# Fitting a nanobody to a RusA-like endonuclease

A helix with small side chains offers a binder a shallow surface to cover, while the charged residues around it need polar partners or access to water. This site, a helical face and its neighbouring loops, posed that problem. The target was a Holliday junction resolvase RusA-like endonuclease from Alphaproteobacteria, and the binder was a 118-residue nanobody. All structures and effects on binding came from prediction, not measurement.

Target sequence: MTSIHITVPGTPQGKGRARFGNGRTYTPAKTVAYEGLIALAAEQAMGACEKLEGPVFLTITATFDIPKSRAKKVAKTMVNGIAWHTAKPDGDNILKAVGDGLNGIVWKDDSQVAFSKCMKMYGEKPGLDILVEVLP

Starting nanobody: QVKLEESGGGLVQAGGSLRLSCAASGRTFGELFTGWFRQTPGKERELVAAISWDGGSTHYADSVKGRFTISRDNAKSTVYLQMNSLKPEDTAVYYCAAINLDTKEFYWGPGTQVTVSS

This is the structural model for those sequences.
Amino acid sequence: MTSIHITVPGTPQGKGRARFGNGRTYTPAKTVAYEGLIALAAEQAMGACEKLEGPVFLTITATFDIPKSRAKKVAKTMVNGIAWHTAKPDGDNILKAVGDGLNGIVWKDDSQVAFSKCMKMYGEKPGLDILVEVLP
Amino acid sequence: QVKLEESGGGLVQAGGSLRLSCAASGRTFGELFTGWFRQTPGKERELVAAISWDGGSTHYADSVKGRFTISRDNAKSTVYLQMNSLKPEDTAVYYCAAINLDTKEFYWGPGTQVTVSS
Repeated sequence: MTSIHITVPGTPQGKGRARFGNGRTYTPAKTVAYEGLIALAAEQAMGACEKLEGPVFLTITATFDIPKSRAKKVAKTMVNGIAWHTAKPDGDNILKAVGDGLNGIVWKDDSQVAFSKCMKMYGEKPGLDILVEVLP
Repeated sequence: QVKLEESGGGLVQAGGSLRLSCAASGRTFGELFTGWFRQTPGKERELVAAISWDGGSTHYADSVKGRFTISRDNAKSTVYLQMNSLKPEDTAVYYCAAINLDTKEFYWGPGTQVTVSS
């Protein structure tokens, strides 16, 4: 059973909305830059490993810094010692950014992702912990 | 299609400085997300620094923050790594890498040796 663990430092970001201007579509530079960082982290984690084949499970833990203005609200929302993140960016947008960043590097086609989840929480070290598992 | 070549490596005493250059040949340098990796024998490659095609986003490994600066000059199709306050643990082969996020093609240079003596 093969698994790949990818760590991406920095405040988690979600996929930005495609923009239209003068008859063209383009992705905002901030979104493309984050996907680039994800892609480099994936390349580092893959090492000499070939792209994964078959169905994969994708698990993302997105950790955010607590802004000072939200400290009381965060304390009120703690559950079993975990401070859950319930603000933007949305978890589905984080999944999309990670999927686009890993596609063609960790796996050939994102249709291989049979299961995915994104957990958002507050913590001391902002970043993404990404686990990709190949199922038998 | 894109070829990368590093230069500027060499032997330097601890506390010294080096500037690495990564020259790209090919037509699409301005579309590439670029980074520097380093590798010591027996260890996996480590991402050291990364920079977006427009230079607006940079990232550094914790071990080099405040000492290394990544920059780029798109007119010269070149990415730079300014390495200050060098330590013996910075000794490694440094590789320039770039990715086209549309095609997912990675490009790697052949590497340049940096040796920091105590």

Residues were numbered sequentially along each chain, not by an antibody scheme. Each variant was made from the best design so far, called the template, and compared with it.

## Ile99Glu + Lys104Arg

In the binder's CDR3, Ile99 grazed target Ala39, Leu40 and Ile105, while Lys104 hydrogen-bonded to the backbone of target Asp100 and Asn103 and lay against Gly104. The variant was predicted to bind more weakly than the template. No reliable pose emerged. A carboxylate beside nonpolar residues may have been costly, but the two effects could not be separated.

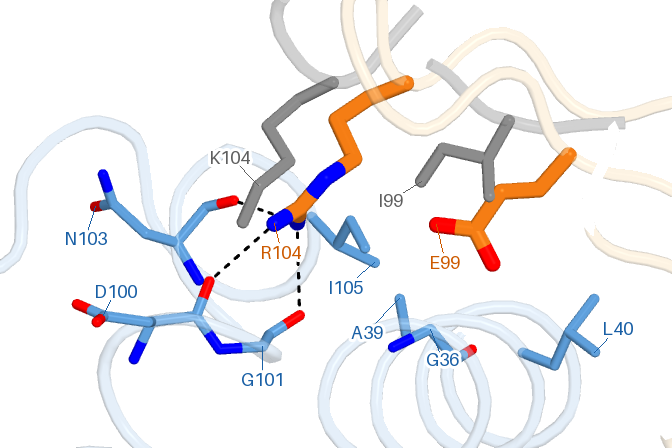
Ile99Glu + Lys104Arg, with old side chains gray, new ones orange and target residues, including Leu40, Asp100 and Asn103, blue. Each close-up shows one of several predicted models, with close polar atoms joined by dashes; the description keeps to bonds found in a majority of the models.

## Phe33Val + Ile99Phe

Phe33 in CDR1 covered target Ala33, Gly36, Leu37 and Leu40, and binder Ile99 sat at the edge of that patch. The modelled interaction suffered greatly, and the binder could not be placed with confidence. Valine may have covered too little of the helix, or phenylalanine may have crowded it.

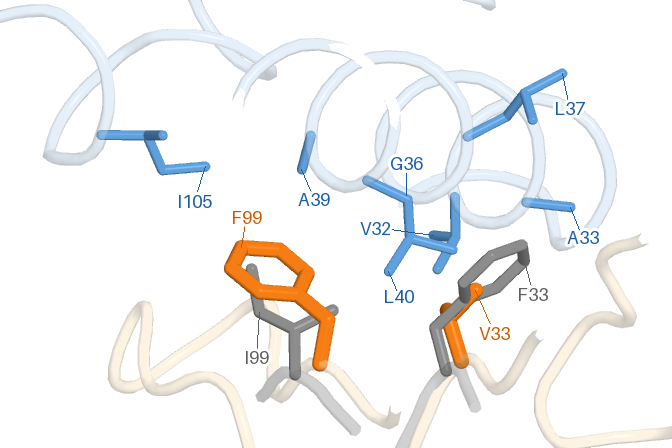
Phe33Val + Ile99Phe near target Gly36, Leu37, Ala39 and Leu40.

## Lys104Leu

This time Lys104, the binder's link to the backbone of target Asp100 and Asn103, was replaced alone. The change hurt predicted binding badly and left no dependable pose. Leucine has neither a charge nor a side-chain hydrogen-bond donor, so it probably suited this polar loop poorly.

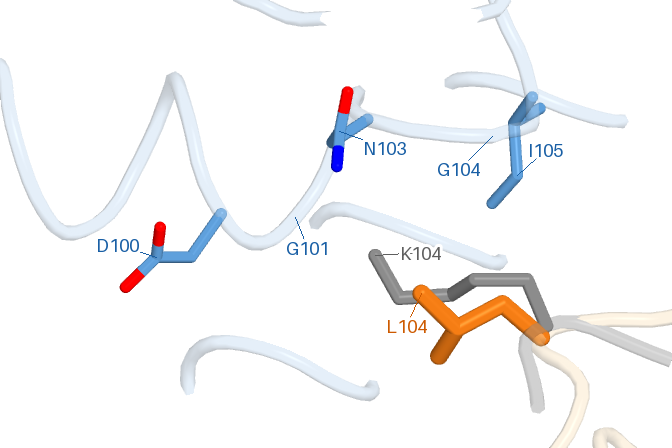
Lys104Leu laid onto the template's pose, beside target Asp100, Asn103 and Gly104.

## Phe33Met

Methionine replaced the binder's aromatic ring over target Ala33, Gly36, Leu37 and Leu40. So edited, the binder was expected to bind much more strongly, and it became the template.

Met33 kept all those contacts except Ala33. Binder Ile99 settled onto target Ala39 and Leu40, and binder Leu47 reached target Pro9, although Lys104 lost its backbone hydrogen bonds. A flexible, unbranched side chain may have let the surrounding surfaces fit more closely.

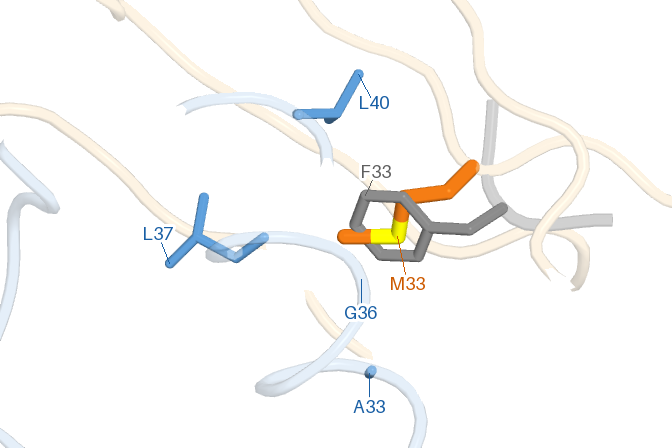
Phe33Met beside target Ala33, Gly36, Leu37 and Leu40.

## Lys104Gln

In the new template, binder Lys104 rested against target Ile105. With glutamine there, computed affinity fell sharply. Gln104 hydrogen-bonded to the backbone of target Asn103 and touched Gly104, so a hydrogen bond alone seemed insufficient. Leucine and glutamine both removed a positive charge, which may have mattered near target Asp100.

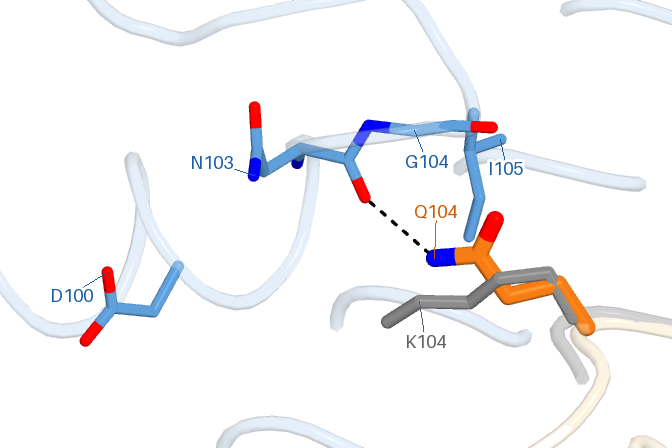
Lys104Gln near target Asp100, Asn103, Gly104 and Ile105.

## Ala98Met + Phe106Arg

In CDR3, Ala98 brushed target Leu40, and Phe106 lay against Leu40 and Glu43. In predicted binding, the advantage went to the template. Met98 found no lasting partner, while Arg106 formed a salt bridge with target Glu43 and touched Ile105 but left Leu40. An exposed ion pair may not have repaid the lost nonpolar cover, though Met98 could also have contributed.

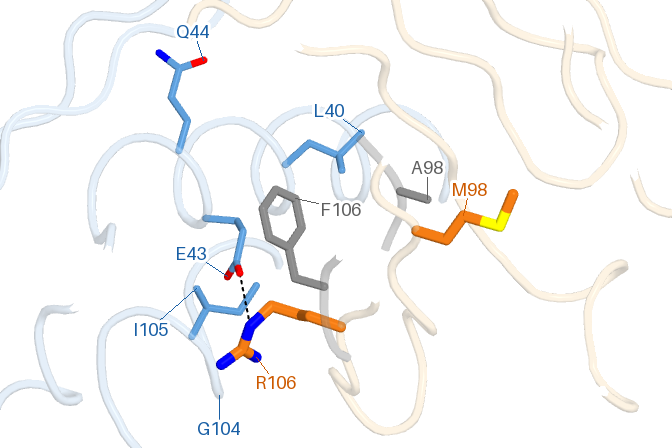
Ala98Met + Phe106Arg near target Leu40, Glu43 and Ile105.

## Ile99Tyr

Binder Ile99 was packed against target Ala39 and Leu40. The tyrosine variant bound more weakly in the prediction. Tyr99 kept Ala39 and reached target Ile105 but gave up Leu40, suggesting that a large, flat ring matched this spot less well than isoleucine.

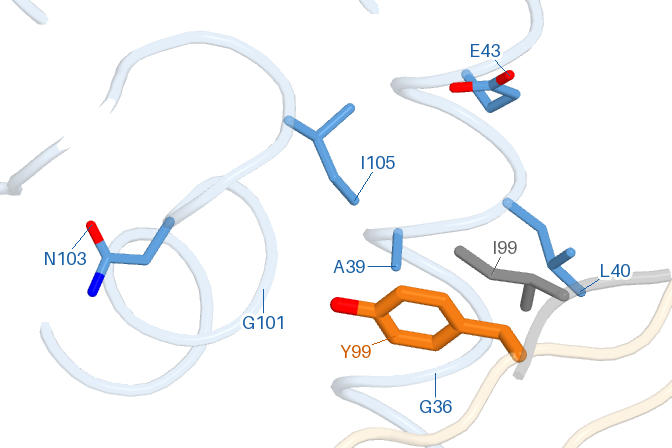
Ile99Tyr among target Ala39, Leu40 and Ile105.

## His59Val

His59 in CDR2 leaned on target Leu37. With valine in its place, the computed interaction suffered severely. Val59 still touched Leu37, but binder Ile99 lost target Ala39 and binder Trp108 lost target Gln44. The shorter, branched side chain may have shifted how the whole nanobody sat.

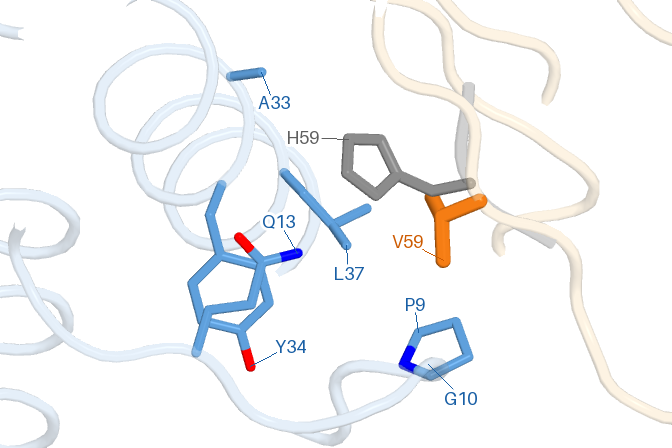
His59Val near target Pro9, Tyr34 and Leu37.

## Met33Leu

Binder Met33 spanned target Gly36, Leu37 and Leu40. Changing it to leucine did great harm to predicted binding. Leu33 touched target Ala33, Gly36 and Leu40 but missed Leu37. Since leucine and methionine are similar in size and both nonpolar, the difference probably lay in shape and flexibility.

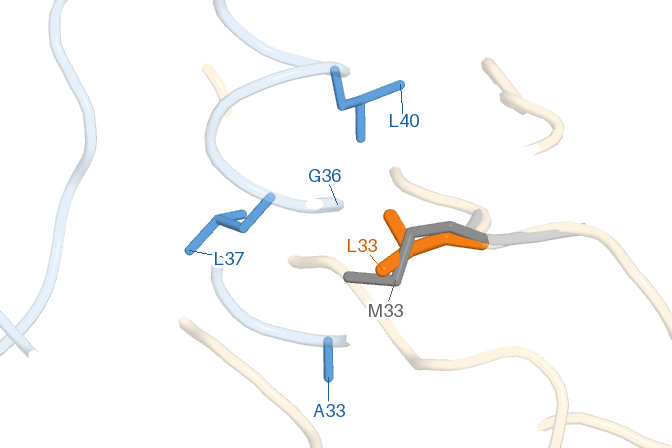
Met33Leu beside target Ala33, Gly36, Leu37 and Leu40.

## Thr58Ala + Asp102Gly

Neither Thr58 in CDR2 nor Asp102 in CDR3 touched the target consistently. With both replaced, the binder was expected to bind much less strongly. The new residues made no lasting contacts either, so direct interactions did not explain the loss. Either replacement might have altered the shape or mobility of its loop.

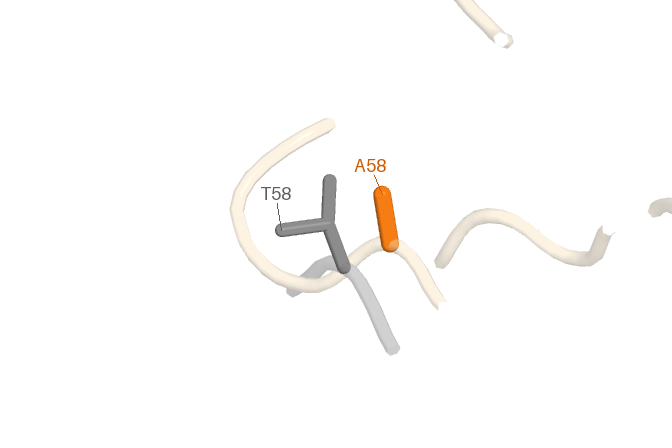
Thr58Ala, with no target residue near enough to be drawn.

## Thr34Val

Thr34 in CDR1 only skimmed target Leu40. For the valine variant, modelled affinity fell relative to the template. Val34 was just as marginal, and binder Met33 and His59 even added contacts with target Ala33 and Tyr34, respectively. The contacts left this outcome unexplained.

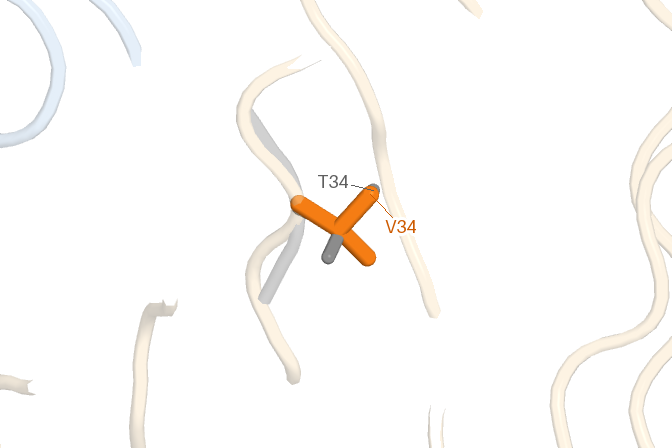
Thr34Val, with no target residue close enough to appear.

## Thr34Ile + Leu101Tyr

Binder Thr34 had only its glancing contact with target Leu40, and Leu101 in CDR3 touched only target Gly36. Here the predicted advantage went to the variant, which became the template with both replacements.

Ile34 remained peripheral. Tyr101 lay across target Val32, Glu35, Gly36, Ala39 and Gly101, and hydrogen-bonded to Glu35 and the backbone of Asp100. Glycines leave room for a ring to lie close, and a hydroxyl can engage polar groups at the rim. That made tyrosine a plausible contributor, but neither replacement was tested alone.

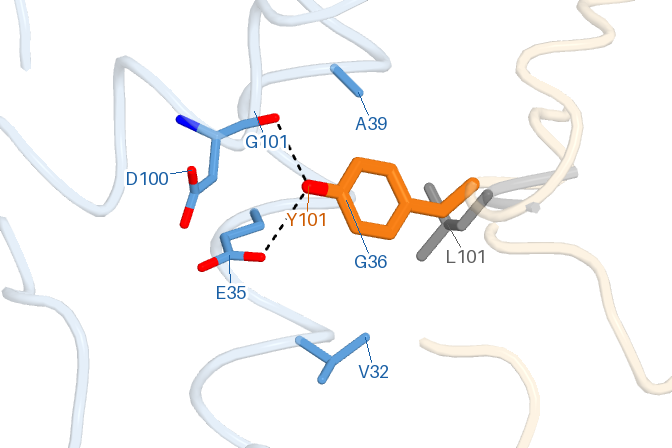
Leu101Tyr among target Val32, Glu35, Gly36, Ala39, Asp100 and Gly101.

## Ile99Val + Tyr101Leu

Binder Ile99 covered target Ala39 and Leu40, while Tyr101 bridged the target helix and the Asp100 loop. This variant was computed to bind far more weakly. Val99 retained only Leu40, and Leu101 retained only Gly36, with no hydrogen bonds. Both positions lost coverage, so either could have been responsible.

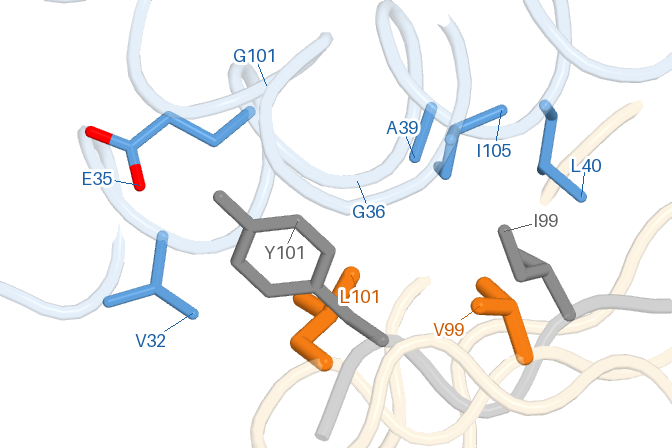
Ile99Val + Tyr101Leu near target Glu35, Gly36, Ala39 and Leu40.

## Ile99Val

Binder Ile99, over target Ala39 and Leu40, was now shortened by one carbon with Tyr101 left in place. The predicted interaction suffered heavily. Val99 kept both partners, but Tyr101 lost target Gly36, Ala39 and its hydrogen bond to the Asp100 backbone. Isoleucine may therefore have helped position its neighbour. This loss also meant that the previous outcome could not be blamed on Tyr101Leu alone.

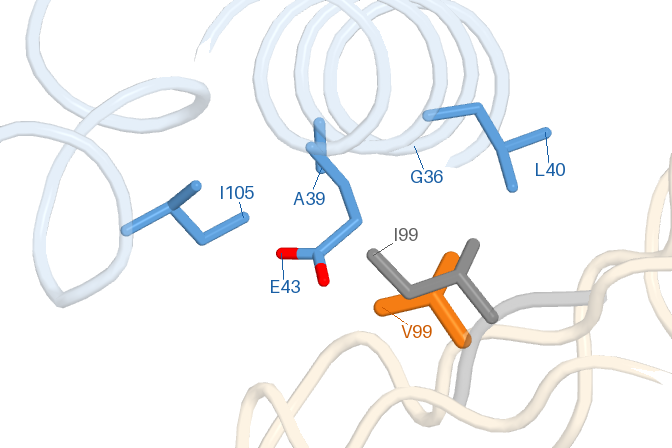
Ile99Val near target Gly36, Ala39 and Leu40.

## Ser57Asn

Ser57 in CDR2 lay at the fringe of the interface, lightly touching target Lys30 and Ala33. Asparagine there hurt modelled binding considerably. Asn57 packed against target Ala33, and the contacts offered no clear reason for the loss. The position may have favored a smaller side chain.

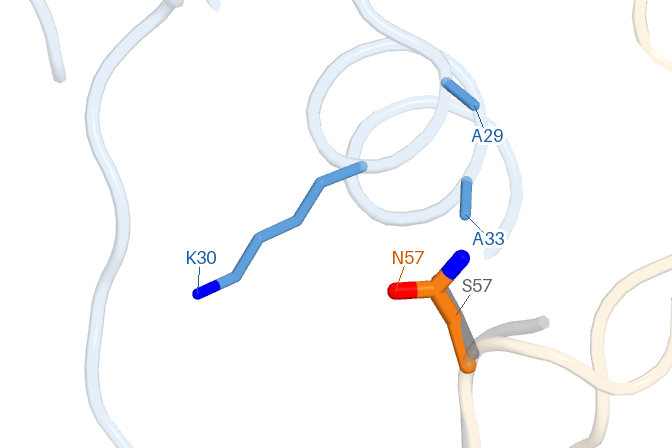
Ser57Asn beside target Ala29, Lys30 and Ala33.

## Ser57Pro

The same binder serine, just within reach of target Lys30 and Ala33, was replaced by proline. The binder was expected to bind far less strongly. Pro57 met target Ala33, but binder Trp53 lost that contact, and Tyr101 lost target Gly101. Like asparagine, proline added bulk and removed the hydroxyl, and it may also have constrained the CDR2 backbone.

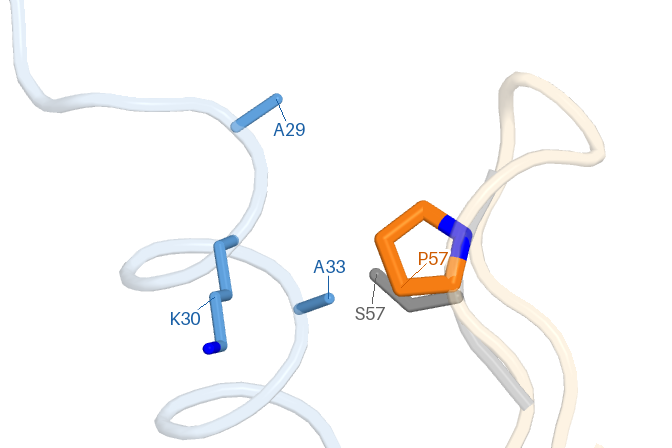
Ser57Pro beside target Ala29, Lys30 and Ala33.

## The resulting design

The best design carried Phe33Met + Thr34Ile + Leu101Tyr. It was predicted to bind far better than the starting nanobody, and its interface was modelled with confidence.

Final sequence: QVKLEESGGGLVQAGGSLRLSCAASGRTFGELMIGWFRQTPGKERELVAAISWDGGSTHYADSVKGRFTISRDNAKSTVYLQMNSLKPEDTAVYYCAAINYDTKEFYWGPGTQVTVSS

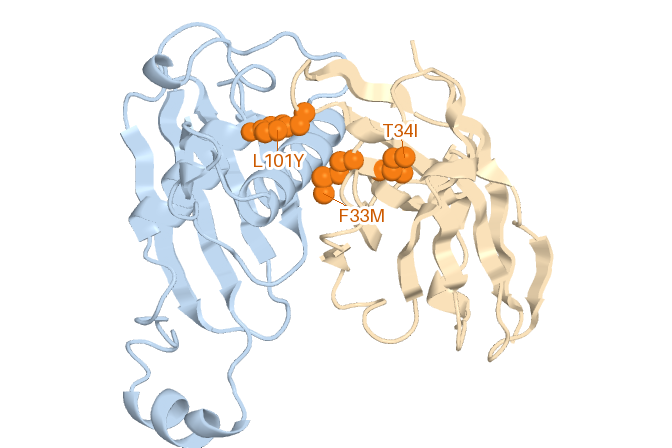
The final complex, with the target pale blue, the binder pale orange and the side chains that differ from the start as orange spheres.

## What this target wants from a binder

The predictions favored closely fitted cover of the target helix from Val32 to Gln44. On the binder, that meant flexible methionine at 33 over target Gly36 and Leu37, and isoleucine at 99 over target Ala39 and Leu40. Tyrosine at 101, introduced together with Ile34, supplied a ring and hydrogen bonds to target Glu35 and Asp100. Binder Trp53 and His59 covered the earlier turns of the helix, while Phe106 and framework residues Phe37, Arg45, Leu47 and Trp108 covered the stretch from target Leu40 to Gln44.

The predictions also favored keeping the binder's Lys104, His59 and small Ser57. They disfavored leucine or phenylalanine at 33, valine or tyrosine at 99, uncharged replacements at 104, and the pair of replacements that traded Phe106 for a salt bridge. Added hydrogen bonds did not guarantee better predicted binding, and even residues with little or no target contact could not be changed freely.